Redesigning a minibinder against an Activator of Hsp90 ATPase homologue domain

The binder covers a surface where a long helix of the target runs beside several strands, with aromatic side chains between them and loops around the rim. The target is an Activator of Hsp90 ATPase homologue 1/2-like C-terminal domain-containing protein, and the binder is a helical minibinder of 79 residues.

Target sequence: MNETRSVVVEREIAHPPEKIWRALTQPHLMEEWLMKNDFSPVVGHRFNLRGEWGGVLDCEVLAVEPNKRLSYAWNFAHEDPAYDLKSVVTFTLVPTSTGTQLRMEQVGFRPDQRQAYGGAKAGWQQFFENLERVLAGLN

Starting binder: QRDRAMYEAVEDFVEEFADEDDEDVFAALEENADDPKVLKRLLRRYVKRKAAKLGEGSAEAKEIRSAAEQFYQFFPPVQ

Co-folded model of the target and the binder:
């Protein structure tokens, strides 16, 4: 159980941490860049991410440090256990002179979960591209 | 901007399951390498076509559908 990999995606974003935090924690904004959801920024809150493809992720908020750090479980239960994903997503926000350094780390990919790992590496880049578009349109 | 990353990831997925009859999908992916919306559509179409060709109840069709779901959870909403 100690041979898991992680995906890390980082971006310098030209917005203050408080604005980014709204996009990470408000369900109607999360829907625009991530998935339909019933998120609430309360440790222990269980919620779902609902993909357009029909799949449902089981999530649980693990840590909330307003404007600084958000972490939640990202679990996909599959009928074939070989395709179960048990993971944790952590966002960190660090103010910079030009905005915020936003970092996402998702941990828990087993070596045999090549498709999920490859999907996450590419997909988080696109999620963050969409997040930046949402931020640009947000007051 | 990150369109090449999605193209590479989808291409790698298709390559894992492809055979000699799938050359058309690789051409379509390359032609649309900068368009994540089209890449997503091409992948879903490929998976459906391939599963049908393998036999909908076959172990091989189940495998590609299961692998695809591992990938789909990271496809962002189409805008």
């Amino acid at each position: 159980m100690n041979e898991t990999r992680s995906v890390v995606v980082e971006r310098e974003i030209a917005h203050p941490p408080e604005k980014i935090w709204r996009a990470l924690t408000q369900p109607h904004l999360m829907e625009e860049w991530l998935m339909k959801n019933d998120f609430s920024p309360v440790v222990g809150h269980r919620f779902n991410l609902r993909g357009e493809w029909g799949g449902v992720l089981d999530c649980e908020v693990l840590a909330v440090e307003p404007n600084k750090r958000l972490s939640y479980a990202w679990n996909f239960a599959h009928e074939d256990p070989a395709y179960d994903l048990k993971s944790v997503v952590t966002f960190t926000l660090v103010p910079t002179s030009t905005g915020t350094q936003l970092r996402m780390e998702q941990v828990g990919f087993r070596p045999d979960q090549r498709q999920a790992y490859g999907g996450a590496k590419a997909g988080w880049q696109q999620f963050f591209e969409n997040l930046e578009r949402v931020l640009a349109g947000l007051n | 901007q990150r369109d090449r990353a999605m193209y590479e990831a989808v291409e790698d997925f298709v390559e894992e399951f492809a055979d000699e009859d799938d050359e058309d999908v690789f051409a379509a992916l390359e032609e649309n390498a900068d368009d994540p919306k089209v890449l997503k559509r091409l992948l879903r179409r490929y998976v459906k076509r391939k599963a049908a060709k393998l036999g909908e109840g076959s172990a091989e069709a189940k495998e590609i559908r299961s692998a695809a779901e591992q990938f789909y959870q990271f496809f962002p909403p189409v805008q």

At the start, the binder's fourth helix and tail lie across this surface, flanked by its first and third helices. All structures and effects on binding described here come from computation, not measurement. Each step makes one or more replacements in the current lead, the best binder so far.

1. The first step changes R to W at position 2 and S to Y at position 66. In the first helix, R2 has no stable partner, while S66 in the fourth rests against target H78 and Y83. Predicted binding is essentially unchanged, and neither replacement is kept. W2 meets target Q125, and Y66 reaches target D80 and hydrogen-bonds to target E79, but these extra rim contacts bring no evident benefit.

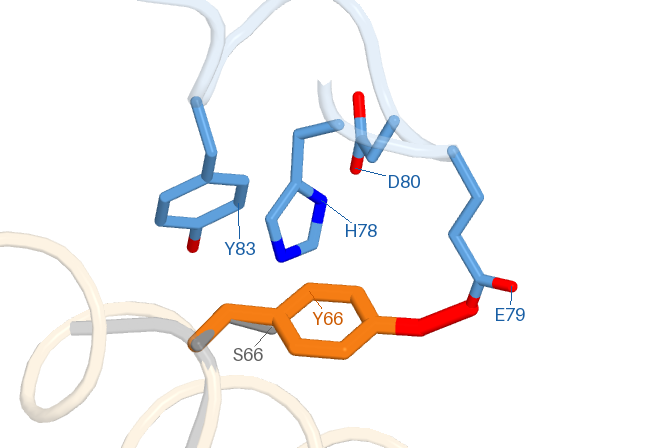
S to Y at position 66, with the old side chain gray, the new one orange, and target H78, E79, D80 and Y83 blue. These views use one predicted model apiece and draw its polar contacts as dashes; the text goes by what most predictions agree on, which may be fewer bonds.

2. K to A at position 40 replaces a third-helix lysine that forms a salt bridge with target E52. This is predicted to impair binding. Alanine finds no partner, and binder E69 and Q70 lose touch with target W53 and F76, respectively. A methyl group may be too short to support this edge of the interface.

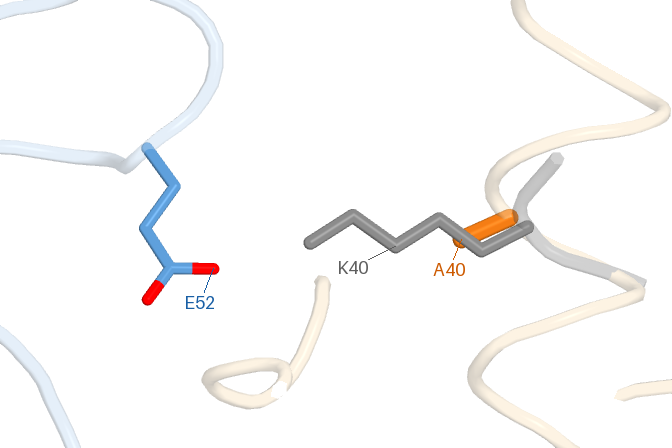
K to A at position 40, beside target E52.

3. This step combines R to P at position 2, D to Y at position 3, Q to W at position 70 and F to L at position 74. R2 is free, D3 lies near the like-charged target E129, and Q70 touches target F76, Y83, Q115 and A116. F74, on the fourth helix, occupies a pocket formed by target W74, Q106, F109, A116, G119 and A120. The set is predicted to diminish binding greatly. Y3 meets target Q126 and W70 retains a hydrogen bond to the backbone of target Y83, but L74 loses target Q106, F109 and A116. An underfilled pocket is plausible, although the other replacements could contribute.

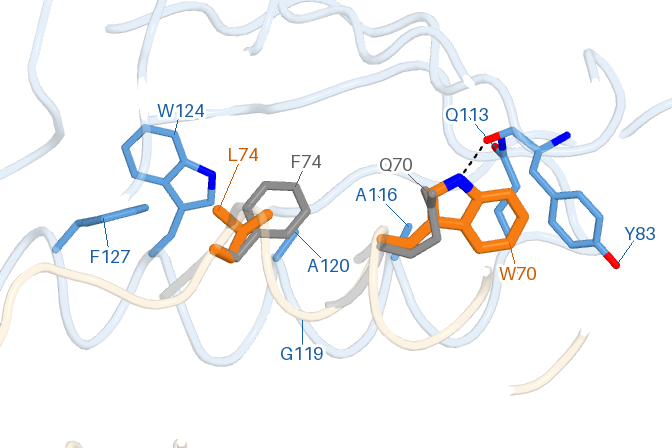
F to L at position 74 and Q to W at position 70, with target residues including Y83, Q113, A116, G119 and A120.

4. Next come F to A at position 71, whose ring lies on target G119, and F to I at position 74, in the pocket. Together they are predicted to impair binding severely. A71 touches target Q115 instead, and I74 gains target W124 while losing Q106 and F109. Glycine leaves a helix surface open for flat rings to cover, so removing both rings probably sacrifices close packing.

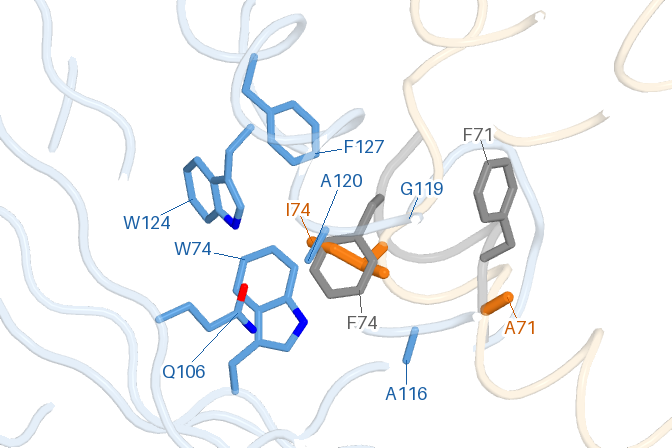
F to I at position 74 and F to A at position 71, with target residues including W74, A116, G119, A120 and W124.

5. K to H at position 40 again replaces the lysine paired with target E52. Binding is predicted to stay about the same, so lysine remains. Histidine loses the salt bridge and only brushes target W53. Set beside alanine, this suggests that some bulk or polarity here matters more than the ion pair itself.

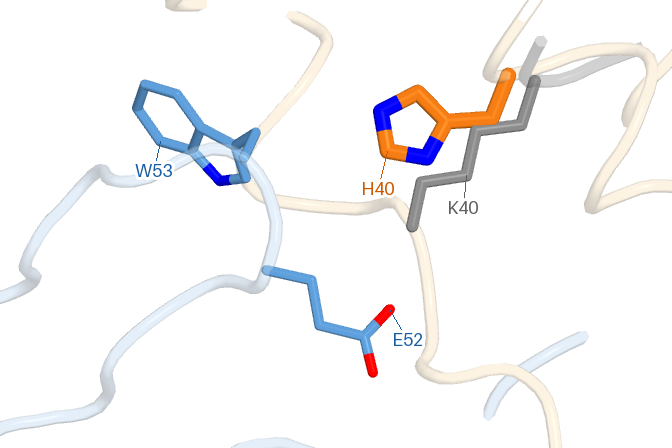
K to H at position 40, with target E52 and W53.

6. R to K at position 2 exchanges a residue that makes no lasting contact with the target. The predicted effect on binding is negligible, and the current lead stands. Lysine is equally unengaged and preserves the positive charge.

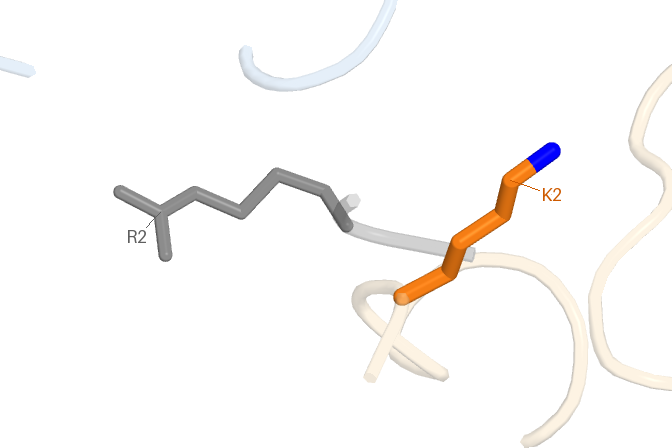
R to K at position 2, with the old binder laid onto the new pose and no target residue near enough to draw.

7. Here the replacements are R to E at position 44, Q to M at position 70, F to A at position 74 and F to D at position 75. R44 leans on target W53 from the third helix, Q70 bonds to the backbone of target Y83, F74 fills the pocket, and F75 in the tail grazes target F127. The combination is predicted to diminish binding drastically. The binder cannot be placed reliably, so its new contacts are unknown. Emptying the pocket while putting a carboxylate next door is a likely but unseparated cause.

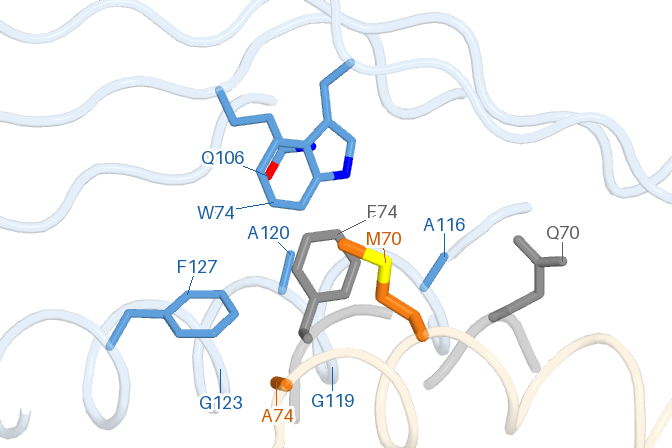
F to A at position 74 and Q to M at position 70, with target residues including W74, Q106, A116 and F127.

8. F to L at position 74, the pocket residue, is paired with P to F at position 76, where the tail sits against target Q126 and F127. The pair is predicted to impair binding sharply. Leucine keeps most pocket contacts this time, losing target Q106, while binder F76 leaves the proline's site and only skims target E52 and W53. Both a looser pocket fit and a displaced tail could be responsible.

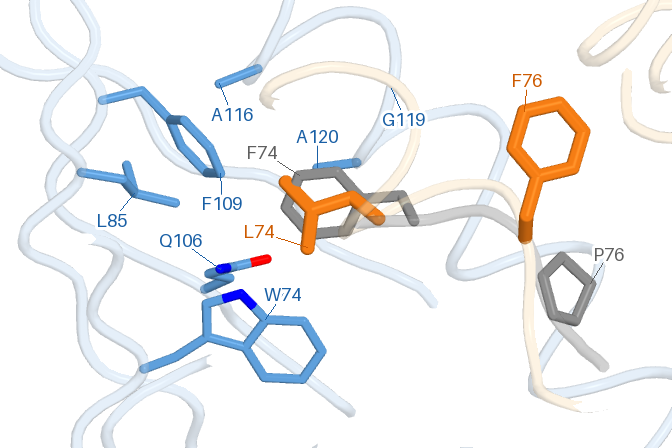
F to L at position 74 and P to F at position 76, with target residues including W74, L85, Q106 and F109.

9. S to G at position 66 removes the side chain lying against target H78 and Y83. This is predicted to improve binding, and the variant becomes the current lead. Glycine makes only glancing contact with those residues. Binder Q70 gains a hydrogen bond to the backbone of target D84, and binder Q73 takes over from it against target F76. Glycine usually costs helix stability, but here the extra room may let the helix settle better against the target.

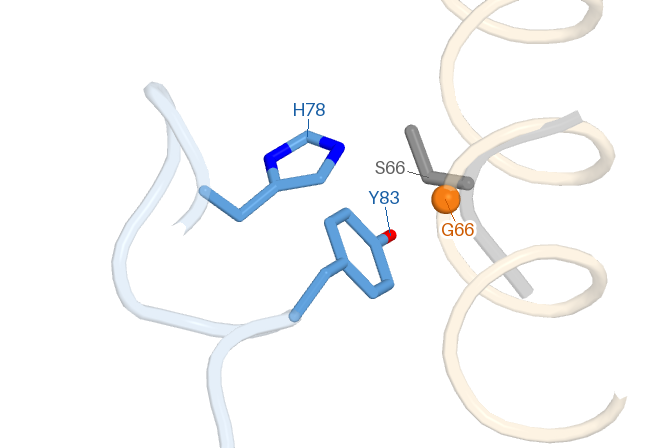
S to G at position 66, with target H78 and Y83.

10. The next pair is R to A at position 2 and Q to A at position 70. In the current lead, R2 touches target Q125 and the like-charged R11, while Q70 contacts target Y83, Q113, A116 and the D84 backbone. The pair is predicted to boost binding and is carried forward. A2 nestles against target Q125, Q126 and E129, A70 keeps target Y83 and A116, and binder F74 reaches target W124. Relief of charge repulsion, a closer fit, or both may outweigh the lost hydrogen bond.

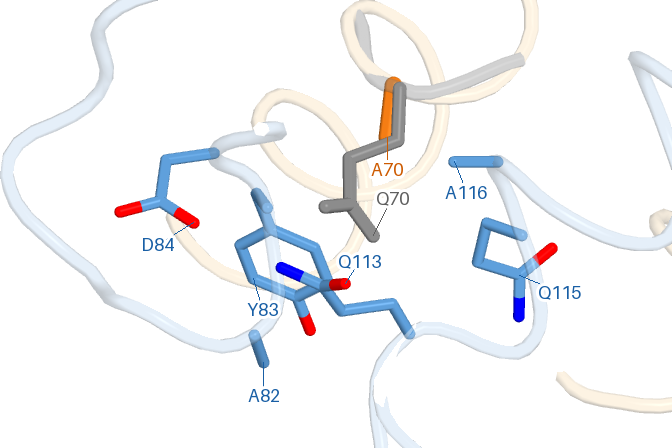
Q to A at position 70, with target residues including Y83, D84, Q113 and A116.

11. Q to N at position 79 shortens the binder's last residue, which hydrogen-bonds to the backbone of target E32. Predicted binding hardly moves, and glutamine stays. Asparagine gives up that bond and just grazes target E52, while binder K62 gains a salt bridge with target E79. The terminal bond may be worth little, or the changes may cancel.

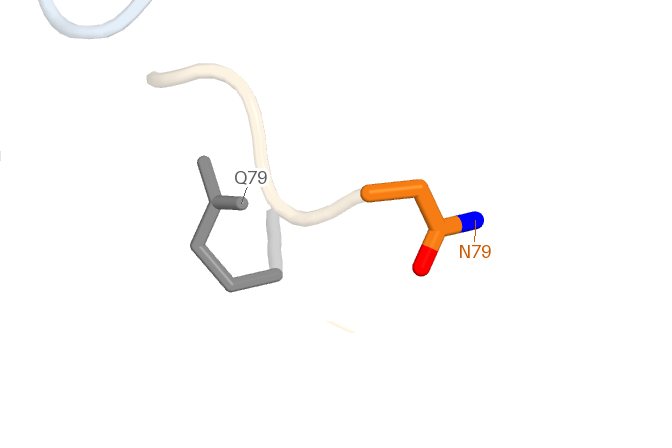
Q to N at position 79, with the old binder superimposed on the new pose and no target residue close enough to show.

12. This step makes Q to S at position 1, P to V at position 36, E to K at position 63 and P to A at position 76. Q1 is free, P36 in the third helix touches target Q126, E63 in the fourth brushes target Y83, and P76 rests on target Q126 and F127. The set is predicted to improve binding, and all of it enters the current lead. S1 stays free, V36 and A76 keep the prolines' partners, and K63 forms a backbone hydrogen bond with target Y83. Binder Q73 gains target W53 as R44 and E69 withdraw from it, and binder K40 loses its salt bridge. The binder may be reseating, but no single replacement can take the credit.

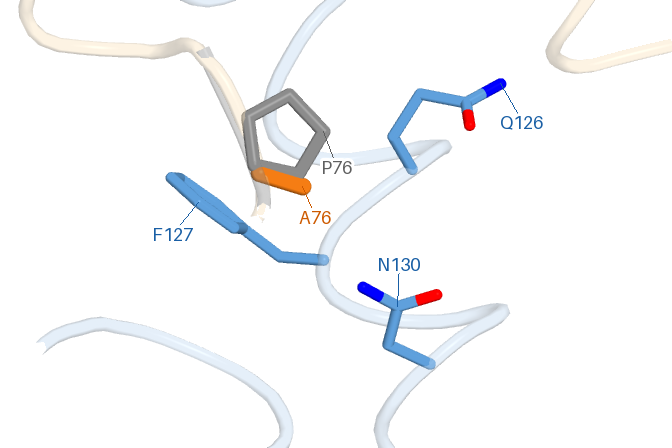
P to A at position 76, with target Q126, F127 and N130.

13. Now come F to L at position 26, K to E at position 48, Y to F at position 72 and F to Q at position 75. F26 and K48 have no regular target partners, Y72 lies against target W53, and F75 skims target F127. These are predicted to diminish binding. F72 keeps target W53 and Q75 lightly touches target L34 and F127, while binder A2 loses its backbone hydrogen bond with target Q126. Contacts at the replaced positions explain little; the binder's own packing may suffer.

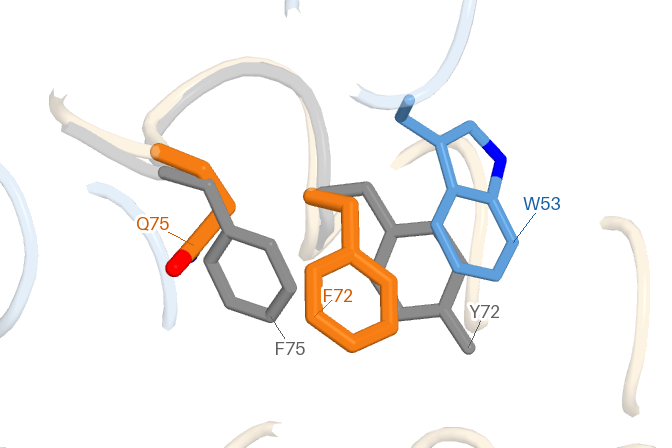
Y to F at position 72 and F to Q at position 75, with target W53.

14. F to L at position 71 replaces a ring that now spans target Q115, G118 and G119. This alone is predicted to impair binding. Leucine retains only G119, and binder A2 and A67 lose their contacts with target Q126 and Q115, respectively. A branched side chain probably covers this flat stretch of helix less well than a ring.

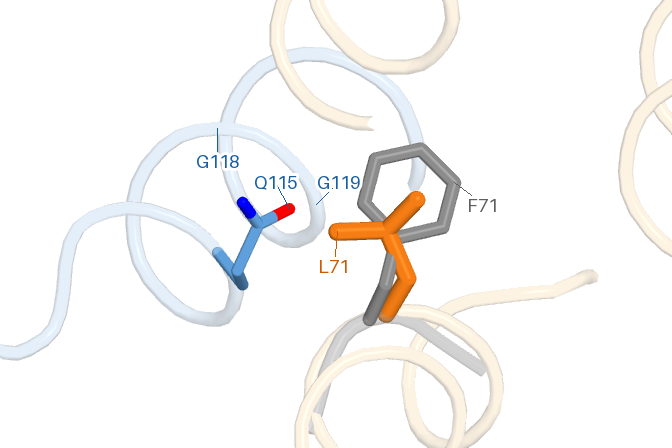
F to L at position 71, with target Q115, G118 and G119.

15. E to P at position 20, in a loop without a target partner, accompanies F to Y at position 71, over the same glycine patch. The two are predicted to diminish binding. P20 remains unengaged, while Y71 keeps target Q115 and G119 but loses G118. The hydroxyl may be awkward to accommodate, though proline could also strain the loop.

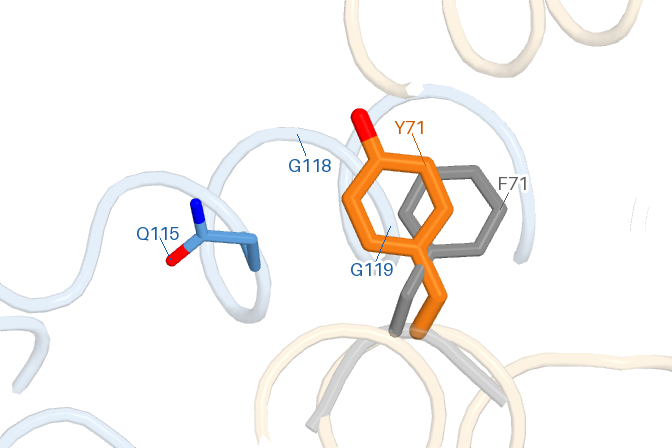
F to Y at position 71, with target Q115, G118 and G119.

16. This step joins F to A at position 17, A to R at position 67, E to R at position 69 and F to W at position 74. F17 grazes target Q115, A67 touches target Y83 and Q115, E69 meets target F76, and F74 holds the pocket. The group is predicted to impair binding. The new tryptophan keeps the pocket contacts, adds target G123, W124 and F127, and hydrogen-bonds to target Q106. R69 adds target W53, but A17 loses contact and R67 approaches the positive target R114. Repulsion could be masking an acceptable pocket fit, so tryptophan's own effect is unresolved.

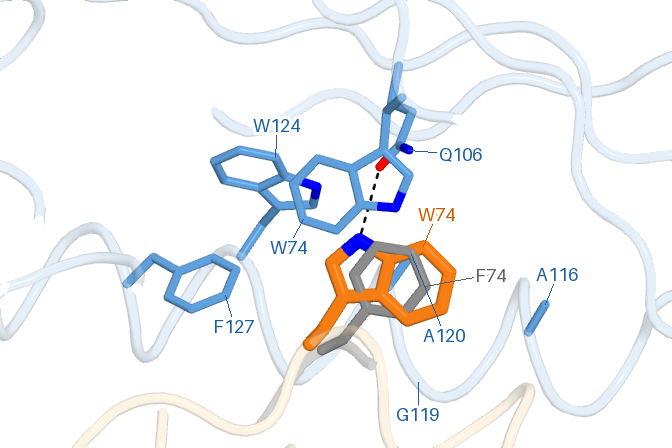
F to W at position 74, with target residues including W74, Q106, W124 and F127.

17. A to V at position 9 and A to L at position 76 enlarge two alanines, the first lightly touching target G118 and A122, the second seated on target Q126 and F127. This is predicted to diminish binding greatly. V9 packs more fully, but L76 only brushes target L34 and F127, and neighbouring binder P77 loses target W33 and its backbone hydrogen bond with target N130. As in step 8, bulk at position 76 seems to dislodge the tail, although neither step isolates it.

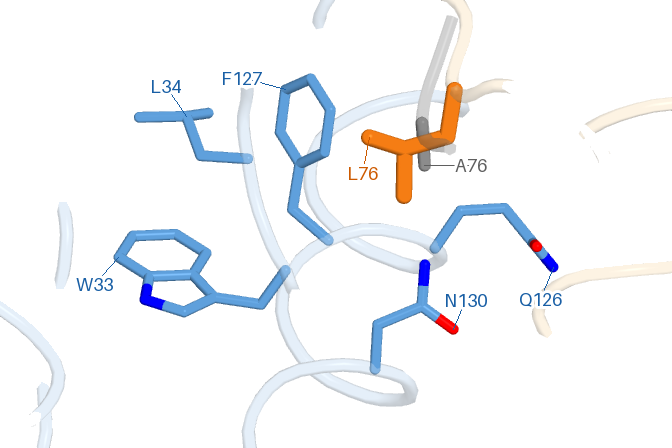
A to L at position 76, with target W33, L34, Q126, F127 and N130.

18. R to W at position 44 replaces an arginine that now only skirts target E52 and W53. The replacement is predicted to impair binding. Tryptophan finds no lasting partner. The contacts say little about why, though a loose attraction to target E52 may be lost.

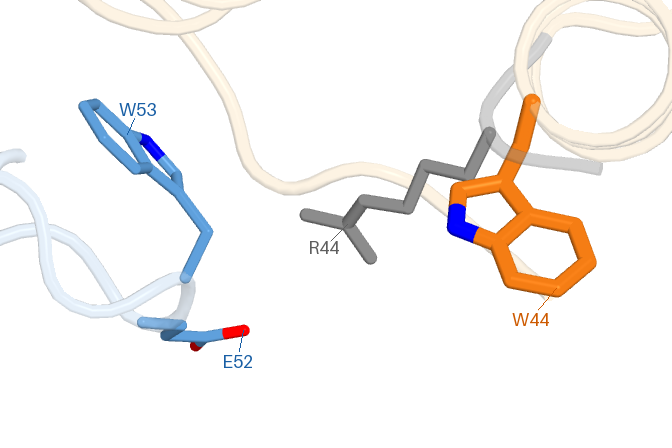
R to W at position 44, with target E52 and W53.

The best design is the one from step 12, which is predicted to bind far better than the start. It carries G66 from step 9, A2 and A70 from step 10, and S1, V36, K63 and A76 from step 12.

Final binder: SADRAMYEAVEDFVEEFADEDDEDVFAALEENADDVKVLKRLLRRYVKRKAAKLGEGSAEAKKIRGAAEAFYQFFAPVQ

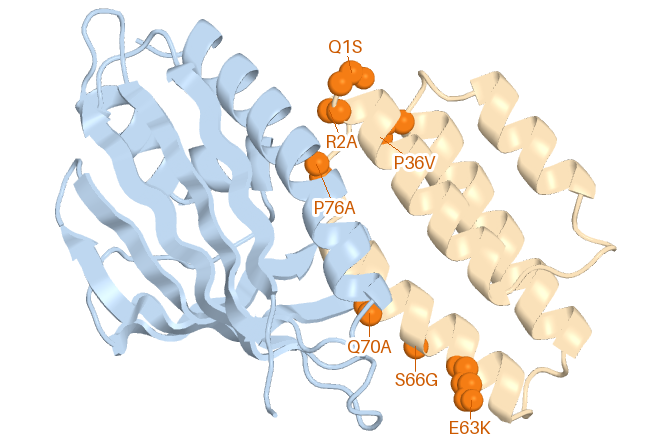
The whole final complex, with the target pale blue, the binder pale orange, and side chains that differ from the start as orange spheres.

The predictions favor an interface built around two phenylalanines on the binder's fourth helix. F71 covers target Q115, G118 and G119, and F74 enters the pocket lined by target W74, L85, Q106, F109 and the long helix. The evidence is direct for position 71, whereas position 74 only ever changes alongside others. Around them, binder Q73 hydrogen-bonds to target W74, Y72 rests on target W53, E16 pairs with target R114, and P77 lies against target W33 and L34, though none of these is tested alone.

Nearby, the predictions favor small side chains: glycine at binder position 66 and, on the evidence of combined replacements, alanine at 2, 70 and 76. They prefer lysine or histidine to alanine at 40, and arginine to tryptophan at 44. They argue against aliphatic residues at 71 and 74, bulk at 76, and possibly positive charge near target R11 or R114. On this surface, room for the central rings to settle appears to matter more than additional contacts at the rim.